The target is a poly A polymerase head domain-containing protein from Bacillales.

Target sequence: MQRDNAIEFLGRFTDVEELEMLTVLSGLPSLSAAGPWLAGGAIRRTLIGMELESDFDFFFKNADQLVKFRKDIKSSGAKLINENEHAETYMKRIGSKDRLIQLVKMDFYETPEILLDSFDFSITQLAYDGTDLIFGKYTLWDLPRKKLTLHKLTYGVASMRRLIKYTQQGFTACAGTMKSILEAVVANPDVIQSDVKYVD

Starting nanobody, numbered sequentially along the chain: EVQLVESGGGLVQPGGSLRLSCAASGYTVSSNTNGWYRQAPGKGREFVAAITPKGRTAYADSVKGRFTISRDNSKNTVYLQMNSLRAEDTAVYYCAAILQDDPSTRYWGQGTQVTVSS

In silico complex, binder last:
Amino acid sequence: MQRDNAIEFLGRFTDVEELEMLTVLSGLPSLSAAGPWLAGGAIRRTLIGMELESDFDFFFKNADQLVKFRKDIKSSGAKLINENEHAETYMKRIGSKDRLIQLVKMDFYETPEILLDSFDFSITQLAYDGTDLIFGKYTLWDLPRKKLTLHKLTYGVASMRRLIKYTQQGFTACAGTMKSILEAVVANPDVIQSDVKYVD
Amino acid sequence: EVQLVESGGGLVQPGGSLRLSCAASGYTVSSNTNGWYRQAPGKGREFVAAITPKGRTAYADSVKGRFTISRDNSKNTVYLQMNSLRAEDTAVYYCAAILQDDPSTRYWGQGTQVTVSS
């Protein structure tokens, strides 16, 4: 994993005072090295200059941290609009826009590095702890090249749905990535029996 | 192919009522989150109401107590009952869906105009 100061790193690419991601975060409970952490699409879109149309996904070290974050956003006007056993989604008005805030409760993680190690593709291995950006080993190589590289296959069907989603966004899985997926399935066939209870 | 088709908009006097309908196809309303948004001239689109698979409802503060979101699962249809309408409720109303298997994507209808004027 690679770690850089967020303001210094983002300042190489844009004026950080104008970053929409940081403005949204200022309307939400604080992040810290010990959690909670932001990870996923909001960071990726900020880095590649795309519109922030994705959820803001938050991850936690433990249940107590999640309960506190939930309490804080509800007391400041967030409204629960979706819930399942893996996550809760809230709508909160921050500035002039309504934002989707997702609290992930499927699992808890000791560090943002452990969180990112659980992710399937290198381009998804992005976390922010309130001070630093944390990246996967190949994340900064693959992002500007729009390449899909497999990091870990745990829920095979879910990862294939995400592969299709990223391909529709202009990312490419080359033959090497397809081979890595097939090798991961051969090495551990249990990934095929993913928990996809709401598929068709 | 997810499709959402709104109906029931129109002209109404202040204090009046309207019921909006959203006929959904390509997904099951009872298994997903459905909502209503509105956009007034010169403003951004704003949240109005949502109903979750478990039937939990949420409302914007500006409409709470006056608007009721509901659904009819047998007709795969979502409703918005709007009571005690005010001039500031004038907007295009959009039906929306968030699917459980792809919650990052929001699906929209074409919108229906609601005009509240004396």
């Amino acid at each position: 994993m690679q770690r850089d100061n967020a303001i210094e790193f983002l300042g190489r690419f844009t004026d950080v005072e104008e970053l929409e991601m940081l403005t949204v975060l200022s309307g939400l409970p604080s992040l810290s090295a010990a959690g909670p952490w932001l990870a996923g699409g909001a960071i990726r879109r900020t880095l590649i200059g795309m519109e922030l149309e994705s959820d803001f996904d938050f991850f936690f070290k433990n249940a107590d941290q999640l309960v506190k974050f939930r309490k804080d956003i509800k007391s400041s006007g967030a409204k629960l609009i979706n819930e399942n056993e893996h996550a809760e989604t809230y709508m909160k008005r921050i500035g002039s826009k309504d934002r989707l805030i997702q609290l992930v409760k499927m699992d808890f993680y000791e560090t943002p590095e452990i969180l990112l190690d659980s992710f399937d593709f290198s381009i998804t291995q992005l976390a922010y702890d309130g001070t630093d950006l944390i990246f996967g080993k190949y994340t900064l190589w693959d992002l500007p090249r729009k390449k899909l590289t497999l990091h870990k296959l745990t829920y095979g069907v879910a990862s294939m749905r995400r592969l299709i989603k990223y391909t529709q966004q202009g990312f490419t899985a080359c033959a090497g990535t397809m081979k890595s997926i097939l090798e991961a399935v051969v090495a551990n066939p249990d990934v095929i029996q993913s928990d996809v209870k709401y598929v068709d | 192919e997810v499709q959402l088709v709104e109906s029931g908009g129109g002209l109404v006097q202040p204090g009046g009522s309207l019921r909006l309908s959203c006929a959904a196809s390509g997904y099951t309303v009872s298994s997903n989150t459905n909502g209503w948004y509105r956009q007034a001239p010169g403003k951004g689109r704003e949240f109005v109401a949502a109903i979750t698979p478990k039937g939990r409802t949420a409302y914007a503060d500006s409409v709470k107590g006056r608007f009721t979101i509901s659904r009819d699962n047998s007709k795969n249809t979502v409703y918005l009952q709007m009571n005690s309408l005010r001039a500031e409720d004038t907007a295009v109303y959009y039906c929306a869906a968030i699917l459980q298997d792809d919650p990052s994507t929001r699906y929209w209808g074409q919108g229906t105009q609601v005009t509240v004027s004396s």

All structures and outcomes described here come from modelling, and remain plausible predictions that no measurement has confirmed.

## Variant 1

With Y59R + S104N, predicted binding is weaker than for the starting design. The binder's Y59, in CDR2, only grazes target K79, and S104, in CDR3, only grazes target K165. Arginine could be repelled by K79, but the variant cannot be placed reliably, so the cause is uncertain. The starting design remains the running best.

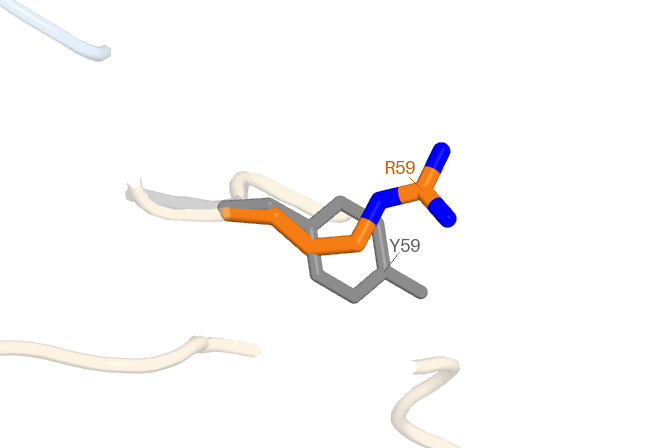
Y59R laid onto the earlier pose, with the old side chain gray and the new one orange; target residues would be blue, but none is near enough to draw. Each close-up shows one of several predicted models, with close polar atoms joined by dashes; a bond that most other predictions lack is treated as absent in the text.

## Variant 2

With A58S + S104D, predicted affinity increases. In CDR2, A58 only brushes target residues 79 to 81, whereas serine rests against K79 and hydrogen-bonds to the backbone of L80. In CDR3, D104 forms a salt bridge with target K165 and both packs against and hydrogen-bonds to Y198, although it lies near the like-charged D55. Either edit could account for the gain, and both enter the running best.

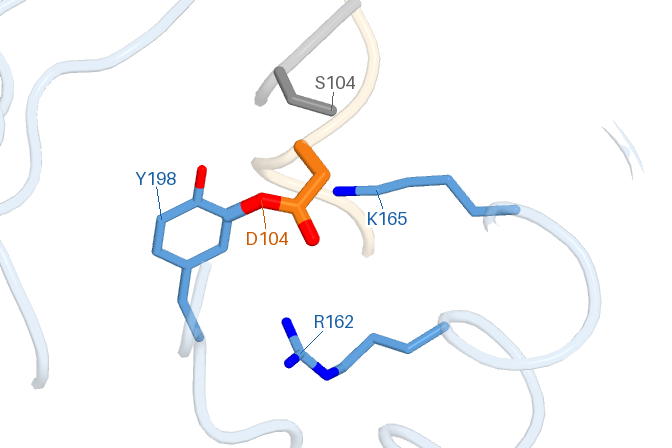
S104D with target R162, K165 and Y198.

## Variant 3

T33S + K54I is a much better predicted binder. In CDR1, serine keeps threonine's hydrogen bond and packing with target N82, though not its bond to the I81 backbone. In CDR2, I54 trades lysine's salt bridge with target E83 for packing against that residue. The binder's T52 also gains contact with E83, including a hydrogen bond, and its I98 reaches target I81. The smaller side chains may let the loops settle more closely against this strand. Both edits are carried forward.

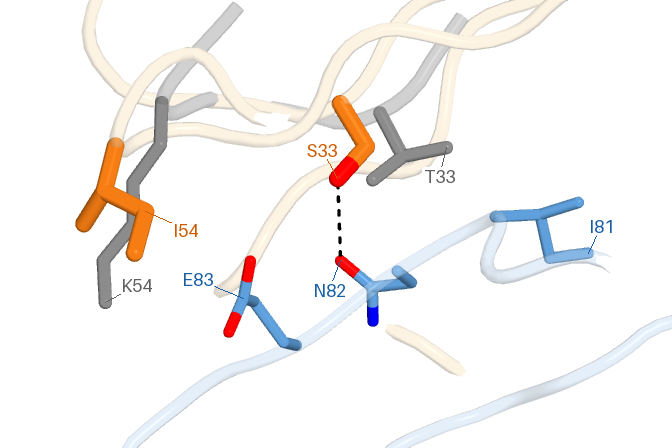
T33S and K54I with target I81, N82 and E83.

## Variant 4

S33I + D102E strongly underperforms the running best in silico. Isoleucine lacks the hydroxyl with which S33 can bond to target N82, and it adds bulk. In CDR3, glutamate keeps the charge of D102 but may be too long for its salt bridge with target R161. Both explanations are tentative because the model finds no dependable binding position.

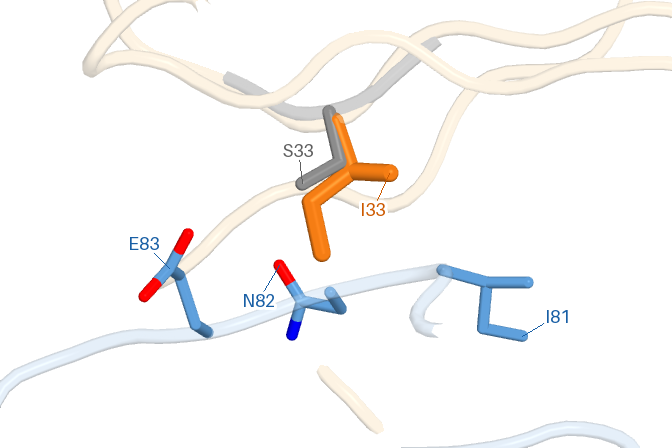
S33I laid onto the earlier pose, with target I81, N82 and E83.

## Variant 5

For Y27M + S33T, predicted binding is greatly reduced. CDR1 position 27 has no consistent target contact with either side chain, and T33 meets target N82 just as serine does. However, the binder's S58 and I98 lose their packing on target K79 and I81. Threonine's extra methyl group may shift the fit, but an effect of M27 on loop shape is also possible.

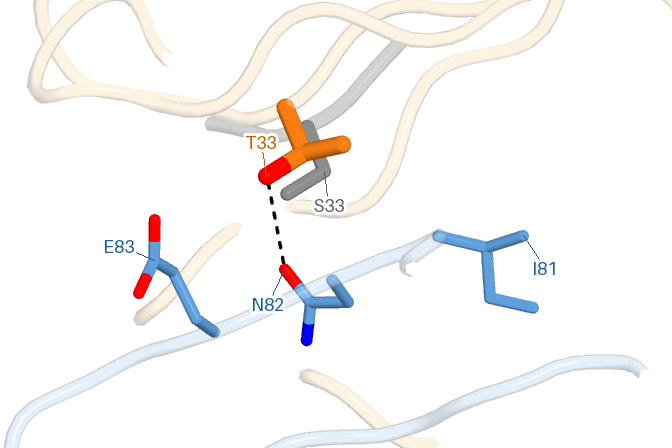
S33T with target I81, N82 and E83.

## Variant 6

Predicted affinity decreases sharply with S58V + D101E. Valine has no hydroxyl to continue the hydrogen bond from S58 to the backbone of target L80. In CDR3, glutamate lengthens a side chain that only skims target R161, V196 and Y198. The variant's placement is too uncertain to show which change matters.

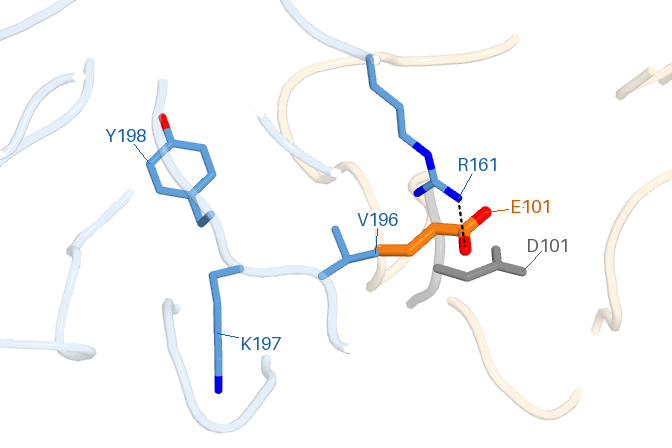
D101E with target R161, V196, K197 and Y198.

## Variant 7

Y59D + Q100L is a poorer predicted binder. D59 gains a backbone hydrogen bond to target K79, but no salt bridge. In CDR3, Q100 hydrogen-bonds to target N82 and N84, whereas leucine merely lies against N84. These asparagines probably prefer a polar partner, since a hydrocarbon side chain cannot satisfy their amide groups.

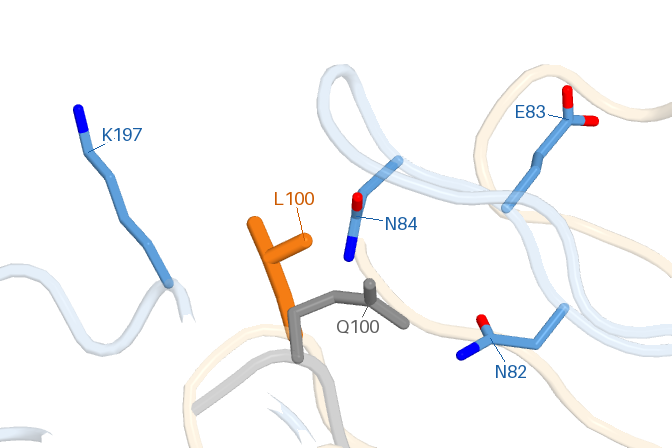
Q100L with target N82, E83, N84 and K197.

## Variant 8

With T52V + Y59F, predicted binding is weaker. Both edits remove a hydroxyl from CDR2. Valine resembles threonine in shape and still touches target L80, now along with N82, but the hydrogen bond and packing with E83 disappear. The binder's I54 also loses contact with E83. These losses plausibly outweigh the backbone hydrogen bond that F59 gains to target K79.

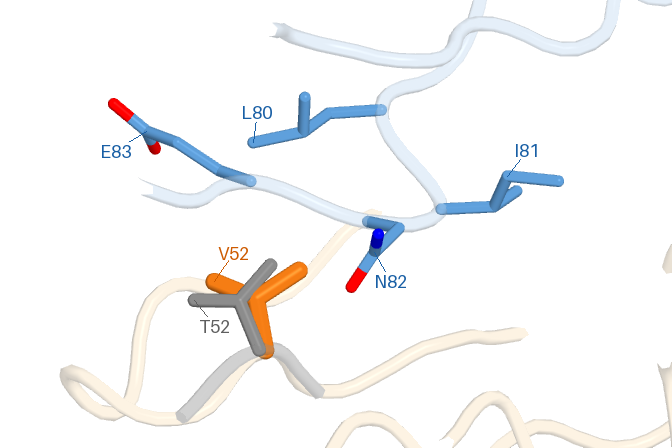
T52V with target L80, I81, N82 and E83.

## Variant 9

I54R + Q100L underperforms in silico by a wide margin. R54 replaces isoleucine's packing on target E83 with a salt bridge, while L100 again gives up the hydrogen bonds to target N82 and N84. The earlier design with K54 had this salt bridge too and also trailed the running best. Charge pairing here may be worth less than compact packing, though no variant changes position 54 alone.

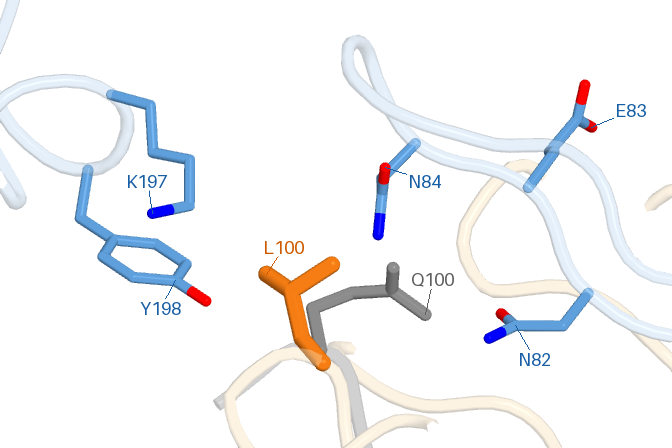
Q100L with target N82, E83, N84, K197 and Y198.

## Variant 10

With A50V + D102Y, predicted affinity decreases. In CDR2, valine sits against target I81 as alanine does, gaining no new partner, and the binder's S58 loses its packing on target K79. Y102 forfeits the salt bridge to target R161 and only grazes that residue and K197. Lost charge pairing is a likely cost, though valine may also crowd the interface.

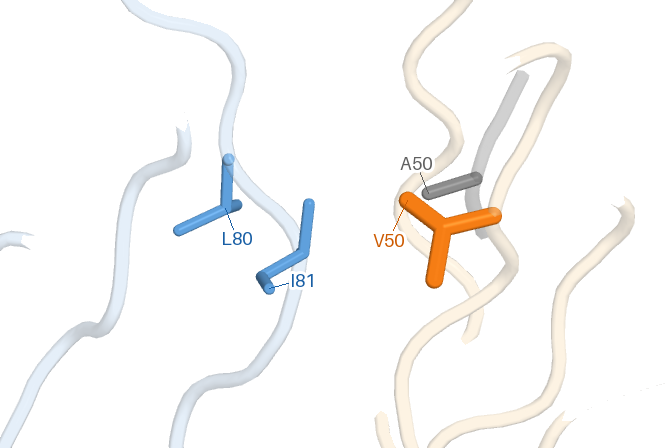
A50V with target L80 and I81.

## Variant 11

S33T + D101E is a far poorer predicted binder. T33 preserves the contacts with target N82, but the binder's I98 again loses touch with target I81. E101 still brushes target R161, though no longer V196 or Y198. Each edit has now appeared in two much weaker predicted binders, which suggests that even a single extra carbon may be awkward at these positions.

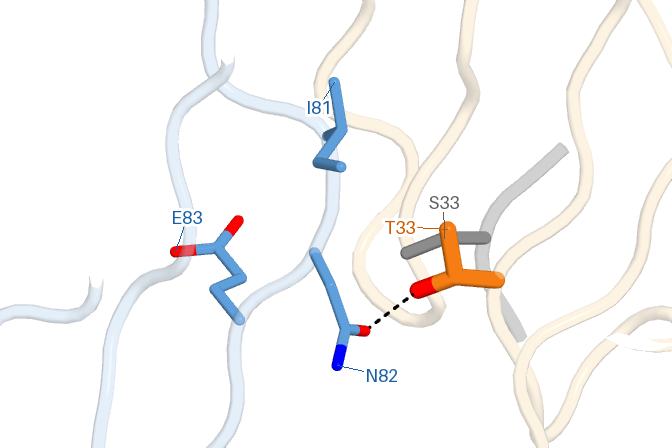
S33T with target I81, N82 and E83.

## Variant 12

Predicted binding is much weaker with Q100W + D101A. Tryptophan packs against target N84 and D195 but does not reproduce glutamine's hydrogen bonds to N82 and N84. A101 retains only a glancing contact with target R161 and removes a negative charge from its vicinity. Added nonpolar surface appears to be a poor substitute for polar groups in this part of CDR3.

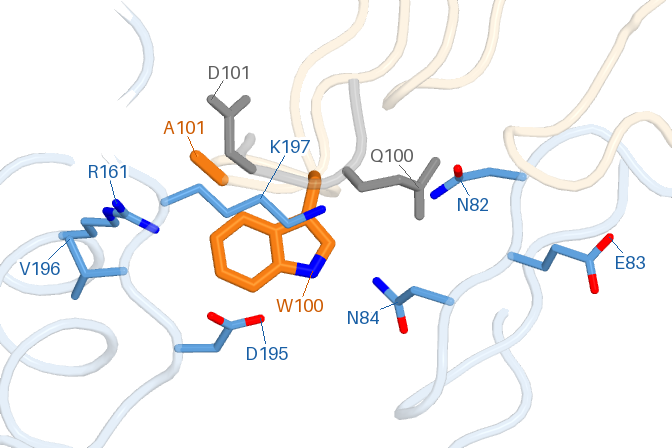
Q100W and D101A with target N82, E83, N84, R161, D195, V196 and K197.

## Variant 13

With S31T + S58A, predicted affinity falls steeply. CDR1 position 31 makes no lasting target contact before or after the edit. Returning position 58 to alanine removes the hydrogen bond to the backbone of target L80 and loosens contact with K79, while the binder's D104 comes near the like-charged target D57. This supports a role for the S58 hydroxyl, although T31 could act indirectly.

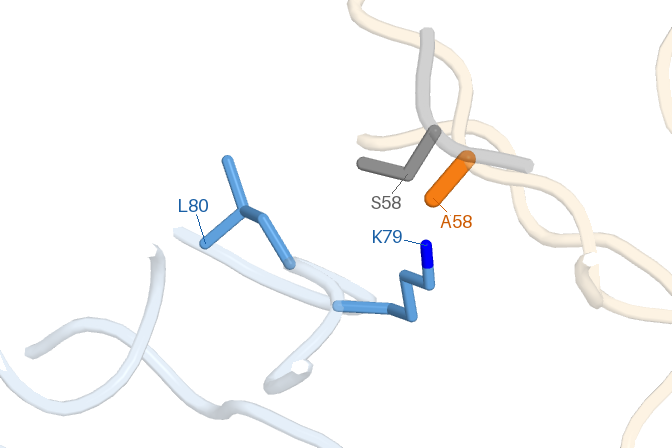
S58A with target K79 and L80.

## Variant 14

For R56E + S58K, predicted binding is greatly reduced. In CDR2, R56 forms a salt bridge with target E83 while lying near the positive K74. Glutamate reverses that charge, and K58 puts a long, positive side chain where serine fitted beside target K79 and L80. The nanobody adopts a different pose in which neither new residue keeps a stable contact, perhaps because of crowding or repulsion.

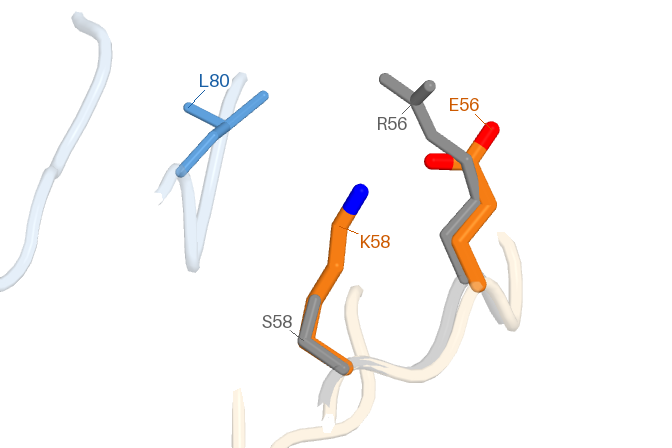
S58K and R56E with target L80, the old binder laid onto the new pose.

## Variant 15

T52Y + Q100L is a much poorer predicted binder. The nanobody moves to another surface, where Y52 lies against target F13, T14 and D15, and L100 against F13 and P144. The former hydrogen bonds from T52 to target E83 and from Q100 to target N82 and N84 are gone. Tyrosine may be too large for the space threonine occupies.

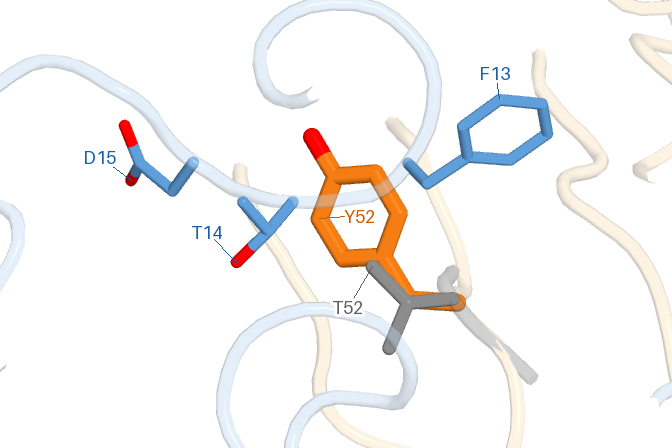
T52Y with target F13, T14 and D15, the old binder laid onto the new pose.

## Variant 16

R56Y + R106W outperforms the running best in silico. Y56 gives up the salt bridge with target E83, but removes a positive charge near K74 and packs against L80. In CDR3, R106 only skims target M91 and L100, whereas tryptophan rests on I81 and L100. The binder's T52 gains contact with target I81 as its I98 loses it. Aromatic rings probably suit these hydrophobic residues better than arginine does, and both edits are kept.

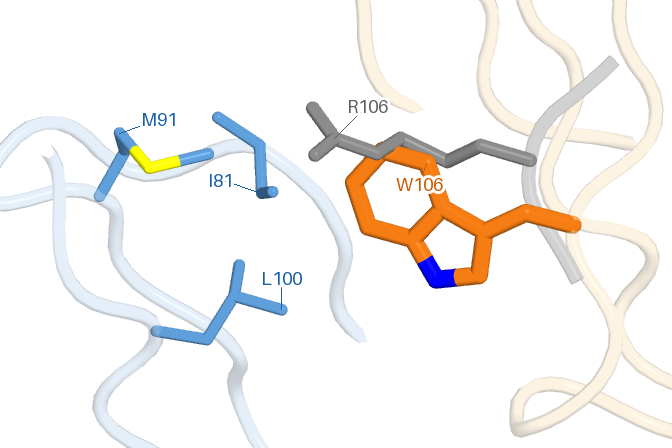
R106W with target I81, M91 and L100.

## The resulting design

The best design overall carries T33S + K54I + R56Y + A58S + S104D + R106W. Its predicted binding is far stronger than that of the starting nanobody, and its interface is modelled with confidence.

Final sequence: EVQLVESGGGLVQPGGSLRLSCAASGYTVSSNSNGWYRQAPGKGREFVAAITPIGYTSYADSVKGRFTISRDNSKNTVYLQMNSLRAEDTAVYYCAAILQDDPDTWYWGQGTQVTVSS

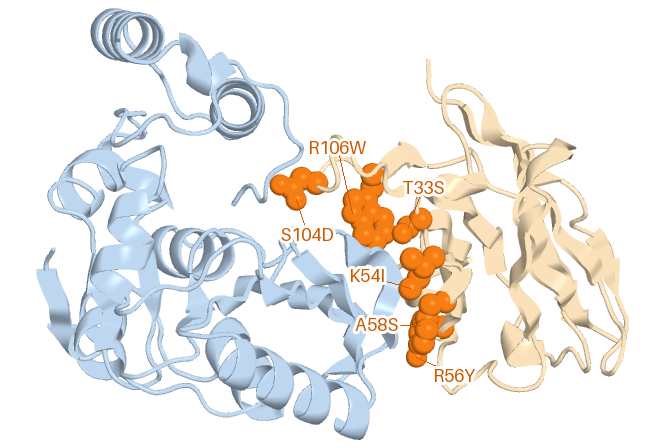
The final complex, with the target pale blue, the binder pale orange and side chains that differ from the start as orange spheres.

## What the target wants

The predictions favor a binder fitted closely along the target strand from K79 to N84. Because the edits came in pairs, the preferences at individual positions are inferences.

Target L80, I81, M91 and L100 appear to want hydrophobic cover. The binder supplies it through framework Y37 and F47, the small A50, and the aromatic Y56 and W106.

The strand's polar groups favor small hydroxyl side chains and an amide: binder S33 bonds to N82 and the I81 backbone, T52 to E83, S58 to the L80 backbone, and Q100 to N82 and N84. Binder I54 adds packing against E83.

Acidic residues suit the flanking positive charges, with binder D61 pairing with target K79, and D102 with target R161, which D101 also reaches through a backbone hydrogen bond. The value of binder D104 is less certain, since it remains near target D55 and its salt bridge to K165 is absent from the final model.

The predictions discourage extra bulk at binder positions 33, 52 and 58, loss of the hydroxyl at any of them, hydrophobic replacements for Q100, long positive side chains at 54, and changes to D101 or D102.